User: The site on HxsD, a His-Xaa-Ser system protein from Flavobacteriaceae, mixes greasy side chains with serines, histidines and charged groups across a helix and nearby strands. How can a nanobody cover the nonpolar parts while satisfying the polar groups it takes out of water?

Target sequence: MDKNLALFTQINSLSYWLLQESNFKSSVSLDATDDSFFISIKDGLESIYKHHIEDFSKKDQRFLRIELSSIVSHLLQIKRSVQKHKQAS

Starting nanobody: EVQLVESGGGLVQPGGSLTLSCAASGSSISGRILAWYRQAPGKKRELVAGIAILGVTEYMDSVKGRFTISRDNAKNSVYLQMNSLRAEDTAVYYCAATGPGYSTRLDYWGQGTLVTVSS

Folding the sequences together gives this model.
């Protein structure tokens, strides 16, 4: 039923994992004033991933699921990259 | 700006198949989320299928196992394979795309292609 809540929770868990296990700087923001969701993953000054969801509260819930699933996919890809780099060292 | 043009709609009998195509021009689809929506007369537009940049797909429940969305970034096109068609699939089908980069709005829409499933 509330699959979007589960995906949002997973995004926050993955973002927290990145803060603990890597040097990447993650920023995750749900902003009620702007009605937006934002995520950014940076390596130093370089943005390696970002996603901005506008009109968050008004979006078609099935399309929002696609967007949140896409974010989870990208974060999992970054996590795999971090794990691979640690094994090579 | 991206322009989207759908094709492949038509009249088909129940149980039949159609492939819808959406050709994009003016800009690449590579960095965009793409979706197919449909609207039957007197009903609200509904999401049929969507595909993200890394290939994650979502489908409405009633089309799962029958419809397949795909993208071909080299041909700048998105497709909807529709199998086992039913009368309730009759609608105008629209291709839609998000803006470039990290935009999350479905700002770009085609004109639609009609699919009629009738015996």

Expert: All structures and binding effects discussed here are computed, not measured. Numbering is sequential along each chain rather than by an antibody scheme.

At the start, binder I33, L47 and L106 gather around target F63. In CDR2, A52, L54 and V56 lie along the target helix from S69 to H74, and E58 forms a salt bridge with target R65. From CDR3, Y102 and T104 reach target strand residues K50 and H51.

User: What does A52->L do in the binder?

Expert: It is predicted to be very damaging. A52 sits against target S70, and with leucine the nanobody has no reliable placement. A methyl group this close to the helix probably occupies a space too small for a branched side chain.

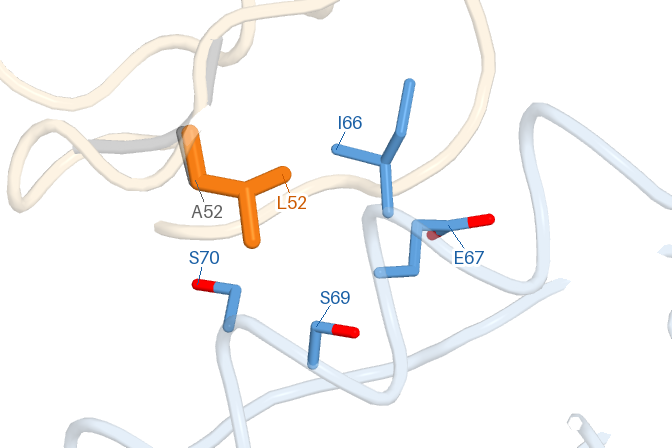
Binder A52->L is overlaid on the earlier pose near target I66, E67, S69 and S70, with the old side chain gray, the new one orange and the target residues blue. The close-ups each come from a single predicted structure, whose polar contacts are dashed; only those that persist from model to model count as bonds in the text.

User: What about Y102->L in CDR3?

Expert: This variant comes out behind the starting design in the prediction. Leucine still touches target K50, but may cover its long side chain less well than a flat ring does. Binder L47 also loses contact with target I66.

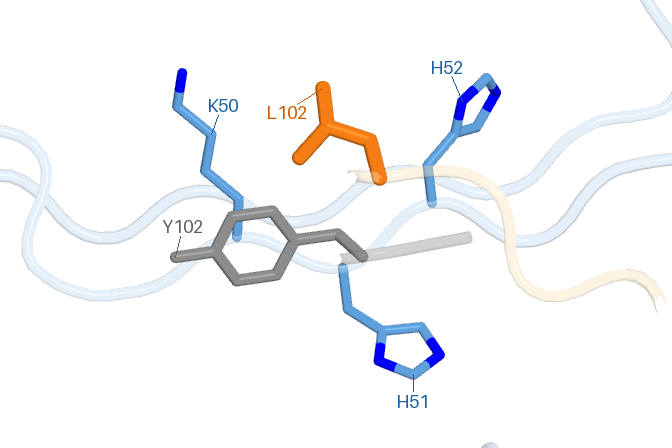
Binder Y102->L is shown with target K50, H51 and H52.

User: And V56->G in CDR2?

Expert: It is expected to be a weaker binder than the start. Valine rests on target S69, whereas glycine keeps no lasting contact. Removing the side chain likely uncovers that part of the helix and may loosen the loop.

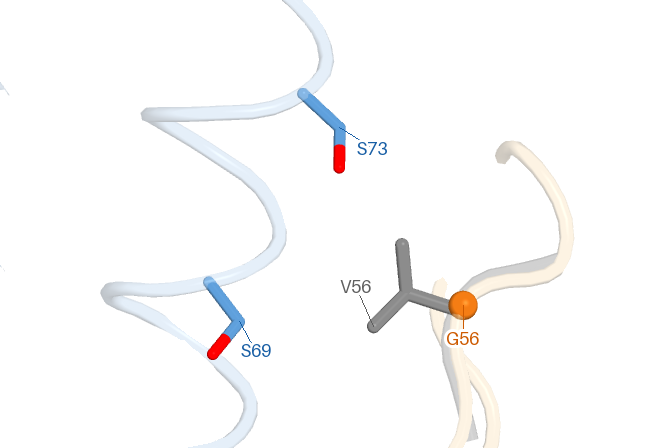
Binder V56->G is shown beside target S69 and S73.

User: How does V56->Q fare together with R105->L?

Expert: The pair falls far behind the start in the prediction. Beforehand, V56 touches target S69 and CDR3 residue R105 only grazes target E54. Afterwards, no dependable complex emerges, so the contacts cannot show which mutation is responsible.

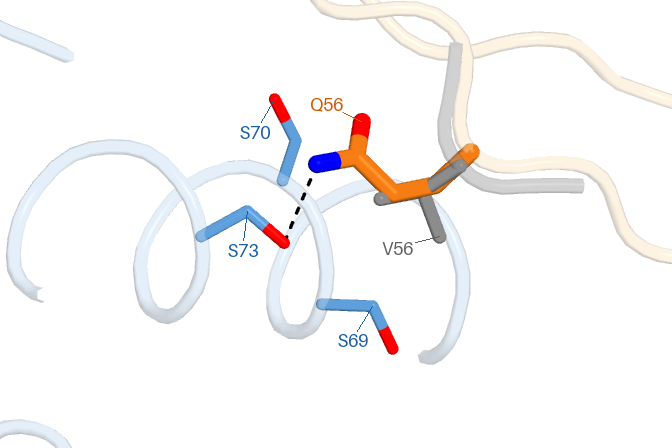
Binder V56->Q appears with target S69, S70 and S73.

User: What if Y102->L is combined with T104->P?

Expert: That is predicted to be highly damaging, and the start remains the best design so far. Originally Y102 meets target K50, while T104 touches target H51 and makes a backbone hydrogen bond to target K59. The variant has no convincing binding position, leaving it unclear why the pair does worse than the leucine alone.

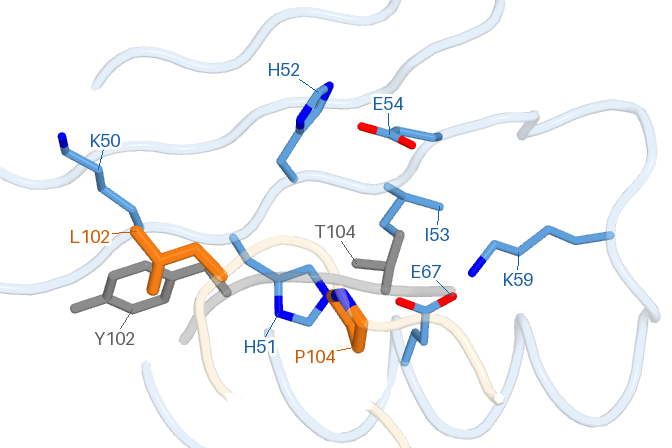
Binder Y102->L and T104->P are shown among target residues including K50, H51, H52 and K59.

User: And T104->P by itself?

Expert: It comes out ahead in the prediction and becomes the best design so far. Proline keeps the contact with target H51 and gives up the hydrogen bond to target K59. Next door, binder S103 now lies against target H52 and hydrogen-bonds to it.

Proline restricts the backbone, so it plausibly holds CDR3 in a shape that suits the strand. That benefit apparently depends on its neighbors, since it does not appear alongside Y102->L. P104 is carried forward.

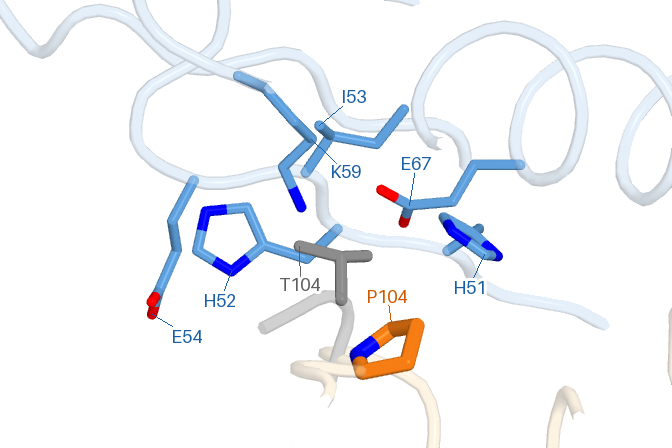
Binder T104->P is drawn with target residues including H51, H52, E54 and K59.

User: On that background, what does L106->D do?

Expert: The variant is expected to be a much weaker binder. L106 in CDR3 leans on target F63, and with aspartate the complex cannot be placed with confidence. A carboxylate is costly to strip of water, and a phenyl ring probably offers little in return.

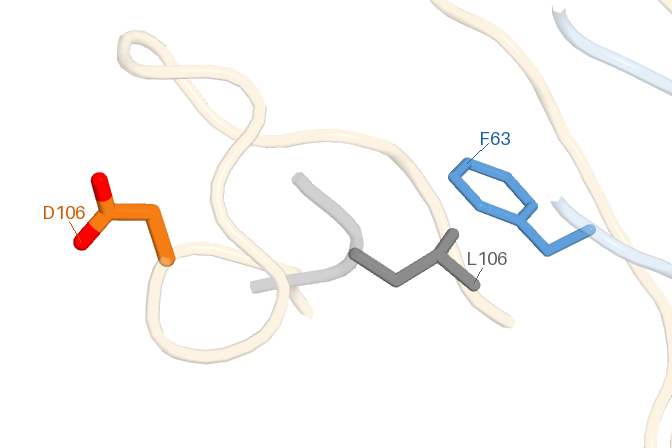
Binder L106->D is overlaid on the earlier pose beside target F63.

User: What about A52->Q with Y102->E?

Expert: Together they are predicted to be severely damaging. In the best design so far, A52 touches target S70, while Y102 spans target F38, K50 and H52 and shares a backbone-to-backbone hydrogen bond with H52. The variant has no trustworthy pose. Crowding at the helix and loss of the aromatic ring are both plausible causes, and this pair does not separate them.

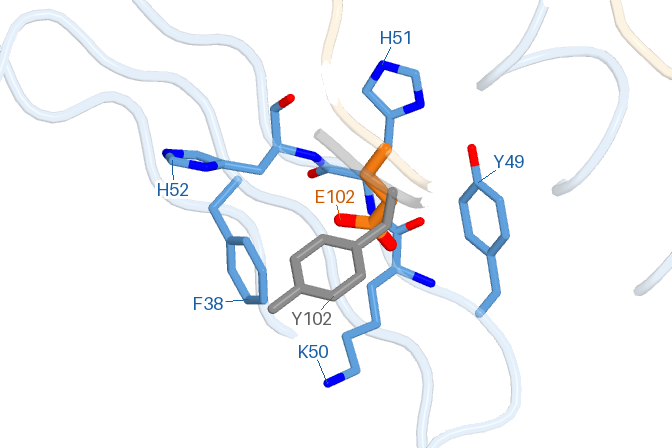
Binder Y102->E is overlaid on the earlier pose near target F38, Y49, K50, H51 and H52.

User: How does Y102->F compare?

Expert: It comes out far behind in the prediction. Phenylalanine retains the ring that lies against target F38, K50 and H52, yet no reliable arrangement results. The tyrosine hydroxyl therefore seems to matter, but the contacts do not explain why, since the hydrogen bond from this position uses the backbone.

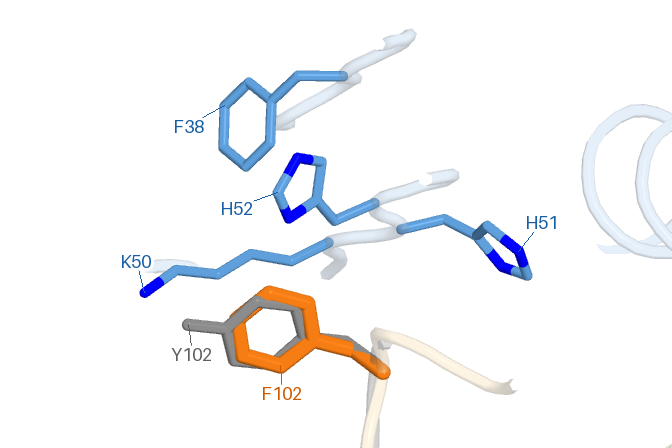
Binder Y102->F is shown with target F38, K50, H51 and H52.

User: What happens with R105->I and L106->R?

Expert: This is expected to be a far weaker binder. With P104 in place, binder R105 forms a salt bridge with target E54, and L106 covers target F63. The mutations remove a positive charge from beside an acid and put one beside a nonpolar ring. Either could explain why the variant lacks a well-defined pose.

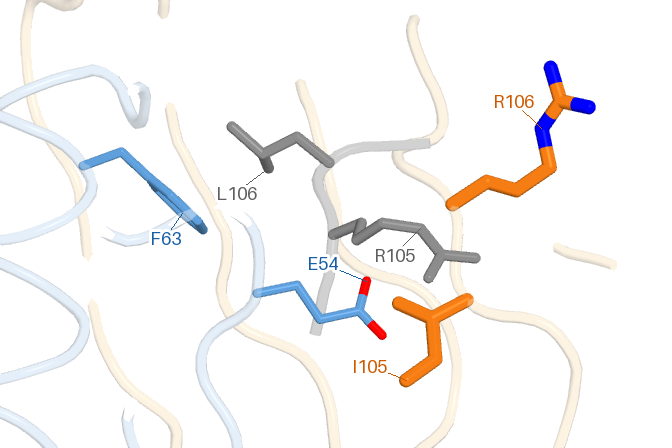
Binder R105->I and L106->R are overlaid on the earlier pose with target E54 and F63.

User: And I33->A with L54->M?

Expert: The combination is predicted to be very damaging. I33 in CDR1 only brushes target F63, I66 and E67 at this stage, and L54 in CDR2 rests on target H74. The variant's placement is uncertain. Alanine might leave a gap, or flexible methionine might fit the helix poorly, but neither is examined alone.

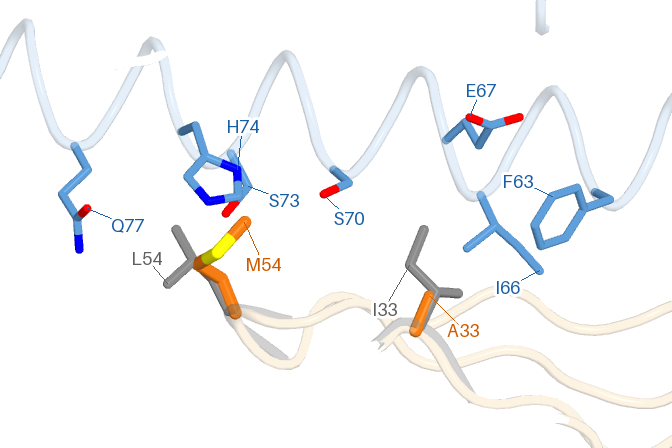
Binder I33->A and L54->M are overlaid on the earlier pose along target residues including F63, I66, E67 and H74.

User: What do I53->V and S103->T do?

Expert: They are predicted to be advantageous, and both join P104 in the best design so far. Binder position 53, in CDR2, skims target S70 and H74 before and after. T103 preserves serine's hydrogen bond and contact with target H52 and also reaches target E54. Elsewhere, binder I33 settles against target I66, binder E58 gains a salt bridge with target K3, and binder K64 no longer sits near that like charge.

Threonine keeps a hydroxyl while adding a methyl group, which may suit the strand, but the credit belongs to the pair.

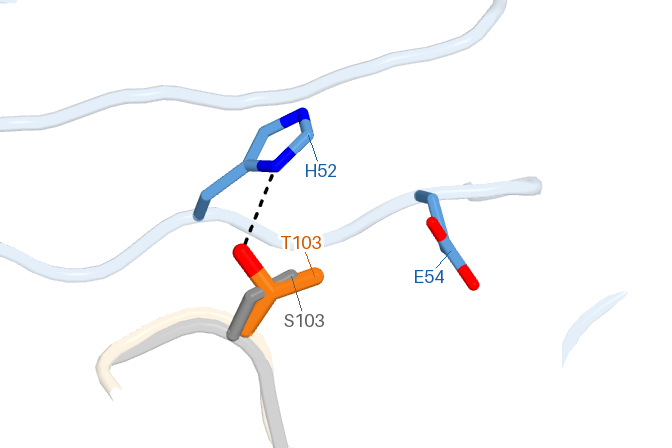
Binder S103->T is shown with target H52 and E54.

User: From there, what about V56->E?

Expert: It is predicted to be tolerated, with essentially no change. Glutamate maintains the contact with target S69 and adds both contact and a hydrogen bond with target S73, while binder L47 loses touch with target F63. The gains may be offset by that loss or by the cost of partly burying a charge. V56 stays.

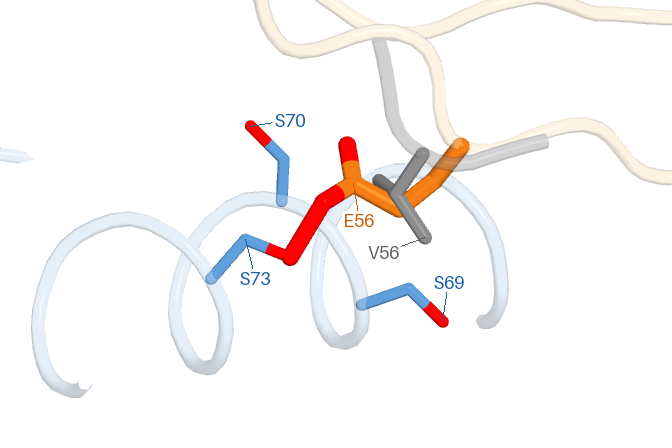
Binder V56->E appears beside target S69, S70 and S73.

User: How about Y59->D with L106->Y?

Expert: This variant lands far behind the best design so far in the prediction. Y59 in CDR2 has only a glancing contact with target R65, and L106 sits on target F63. After the mutations, no credible pose remains. Tyrosine may be too bulky beside F63, or aspartate may disturb the nanobody's own structure.

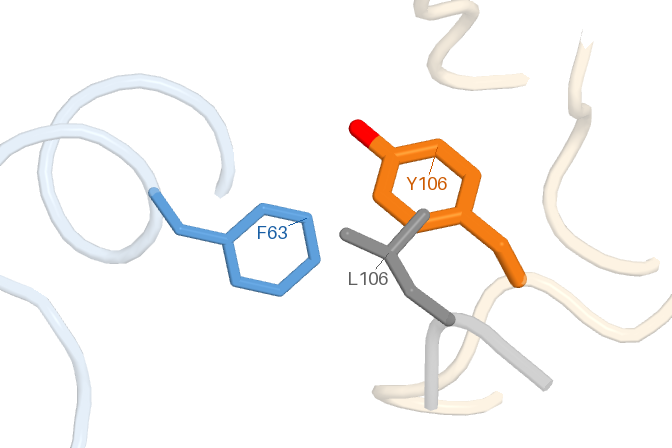
Binder L106->Y is drawn next to target F63.

User: What is the effect of A52->S plus Y102->D?

Expert: The result is expected to be a much weaker binder. S52 still touches target S70. D102 keeps the backbone hydrogen bond with target H52 and gains a salt bridge with target K50, but no longer covers F38 or H52. Binder V56 also loses target S69, and the bridge from binder E58 to target K3 disappears. A new charge pair seemingly cannot make up for these losses, though the serine may share the blame.

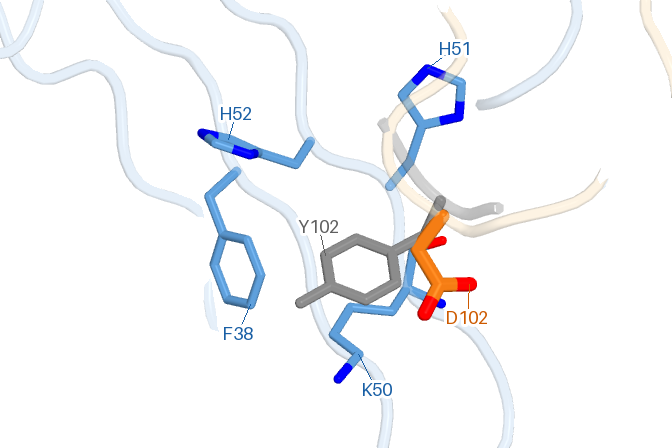
Binder Y102->D is shown among target F38, K50, H51 and H52.

User: And Y102->L on the present background?

Expert: It is predicted to be strongly damaging. Leucine retains the backbone hydrogen bond and contact with target H52 but loses target F38 and K50. The penalty is larger than in the starting design, perhaps because tyrosine now covers more of the target and there is more to lose.

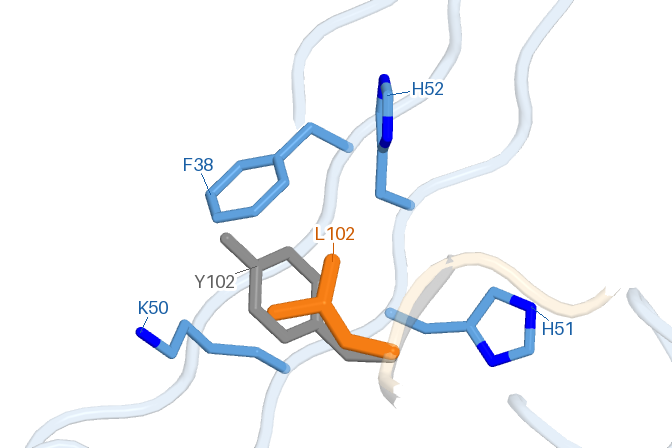
Binder Y102->L is drawn with target F38, K50, H51 and H52.

User: Which design is best overall?

Expert: The one carrying I53->V, S103->T and T104->P. It comes out far ahead of the start in the prediction, although confidence in its modelled interface is only moderate.

Final nanobody: EVQLVESGGGLVQPGGSLTLSCAASGSSISGRILAWYRQAPGKKRELVAGIAVLGVTEYMDSVKGRFTISRDNAKNSVYLQMNSLRAEDTAVYYCAATGPGYTPRLDYWGQGTLVTVSS

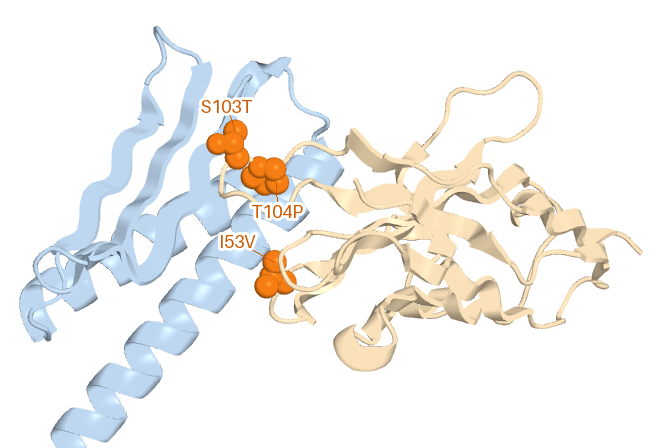
The whole final complex shows the target in pale blue and the binder in pale orange, with the side chains that differ from the start as orange spheres.

User: So what does this target want from a binder?

Expert: Along the helix, the predictions favor nonpolar cover for target F63 and I66, supplied by binder I33, L47 and L106. They also favor a small residue at binder 52 against target S70, and a side chain at 56 that reaches target S69, with valine and glutamate doing about equally well. Binder L54 covers target S73 and H74, and E58 pairs with target K3 and R65, though no variant isolates either contribution.

Along the strands, they favor tyrosine at binder 102 across target F38, K50 and H52, with proline at 104 against target H51. The best design also offers a hydroxyl at 103 to target H52 and an arginine at 105 to target E54.

The predictions argue against bulk at binder 52, glycine at 56, charge at 106 and replacing Y102, even with phenylalanine. Here, an added hydrogen bond or salt bridge is not expected to guarantee stronger binding when existing packing is lost along with it.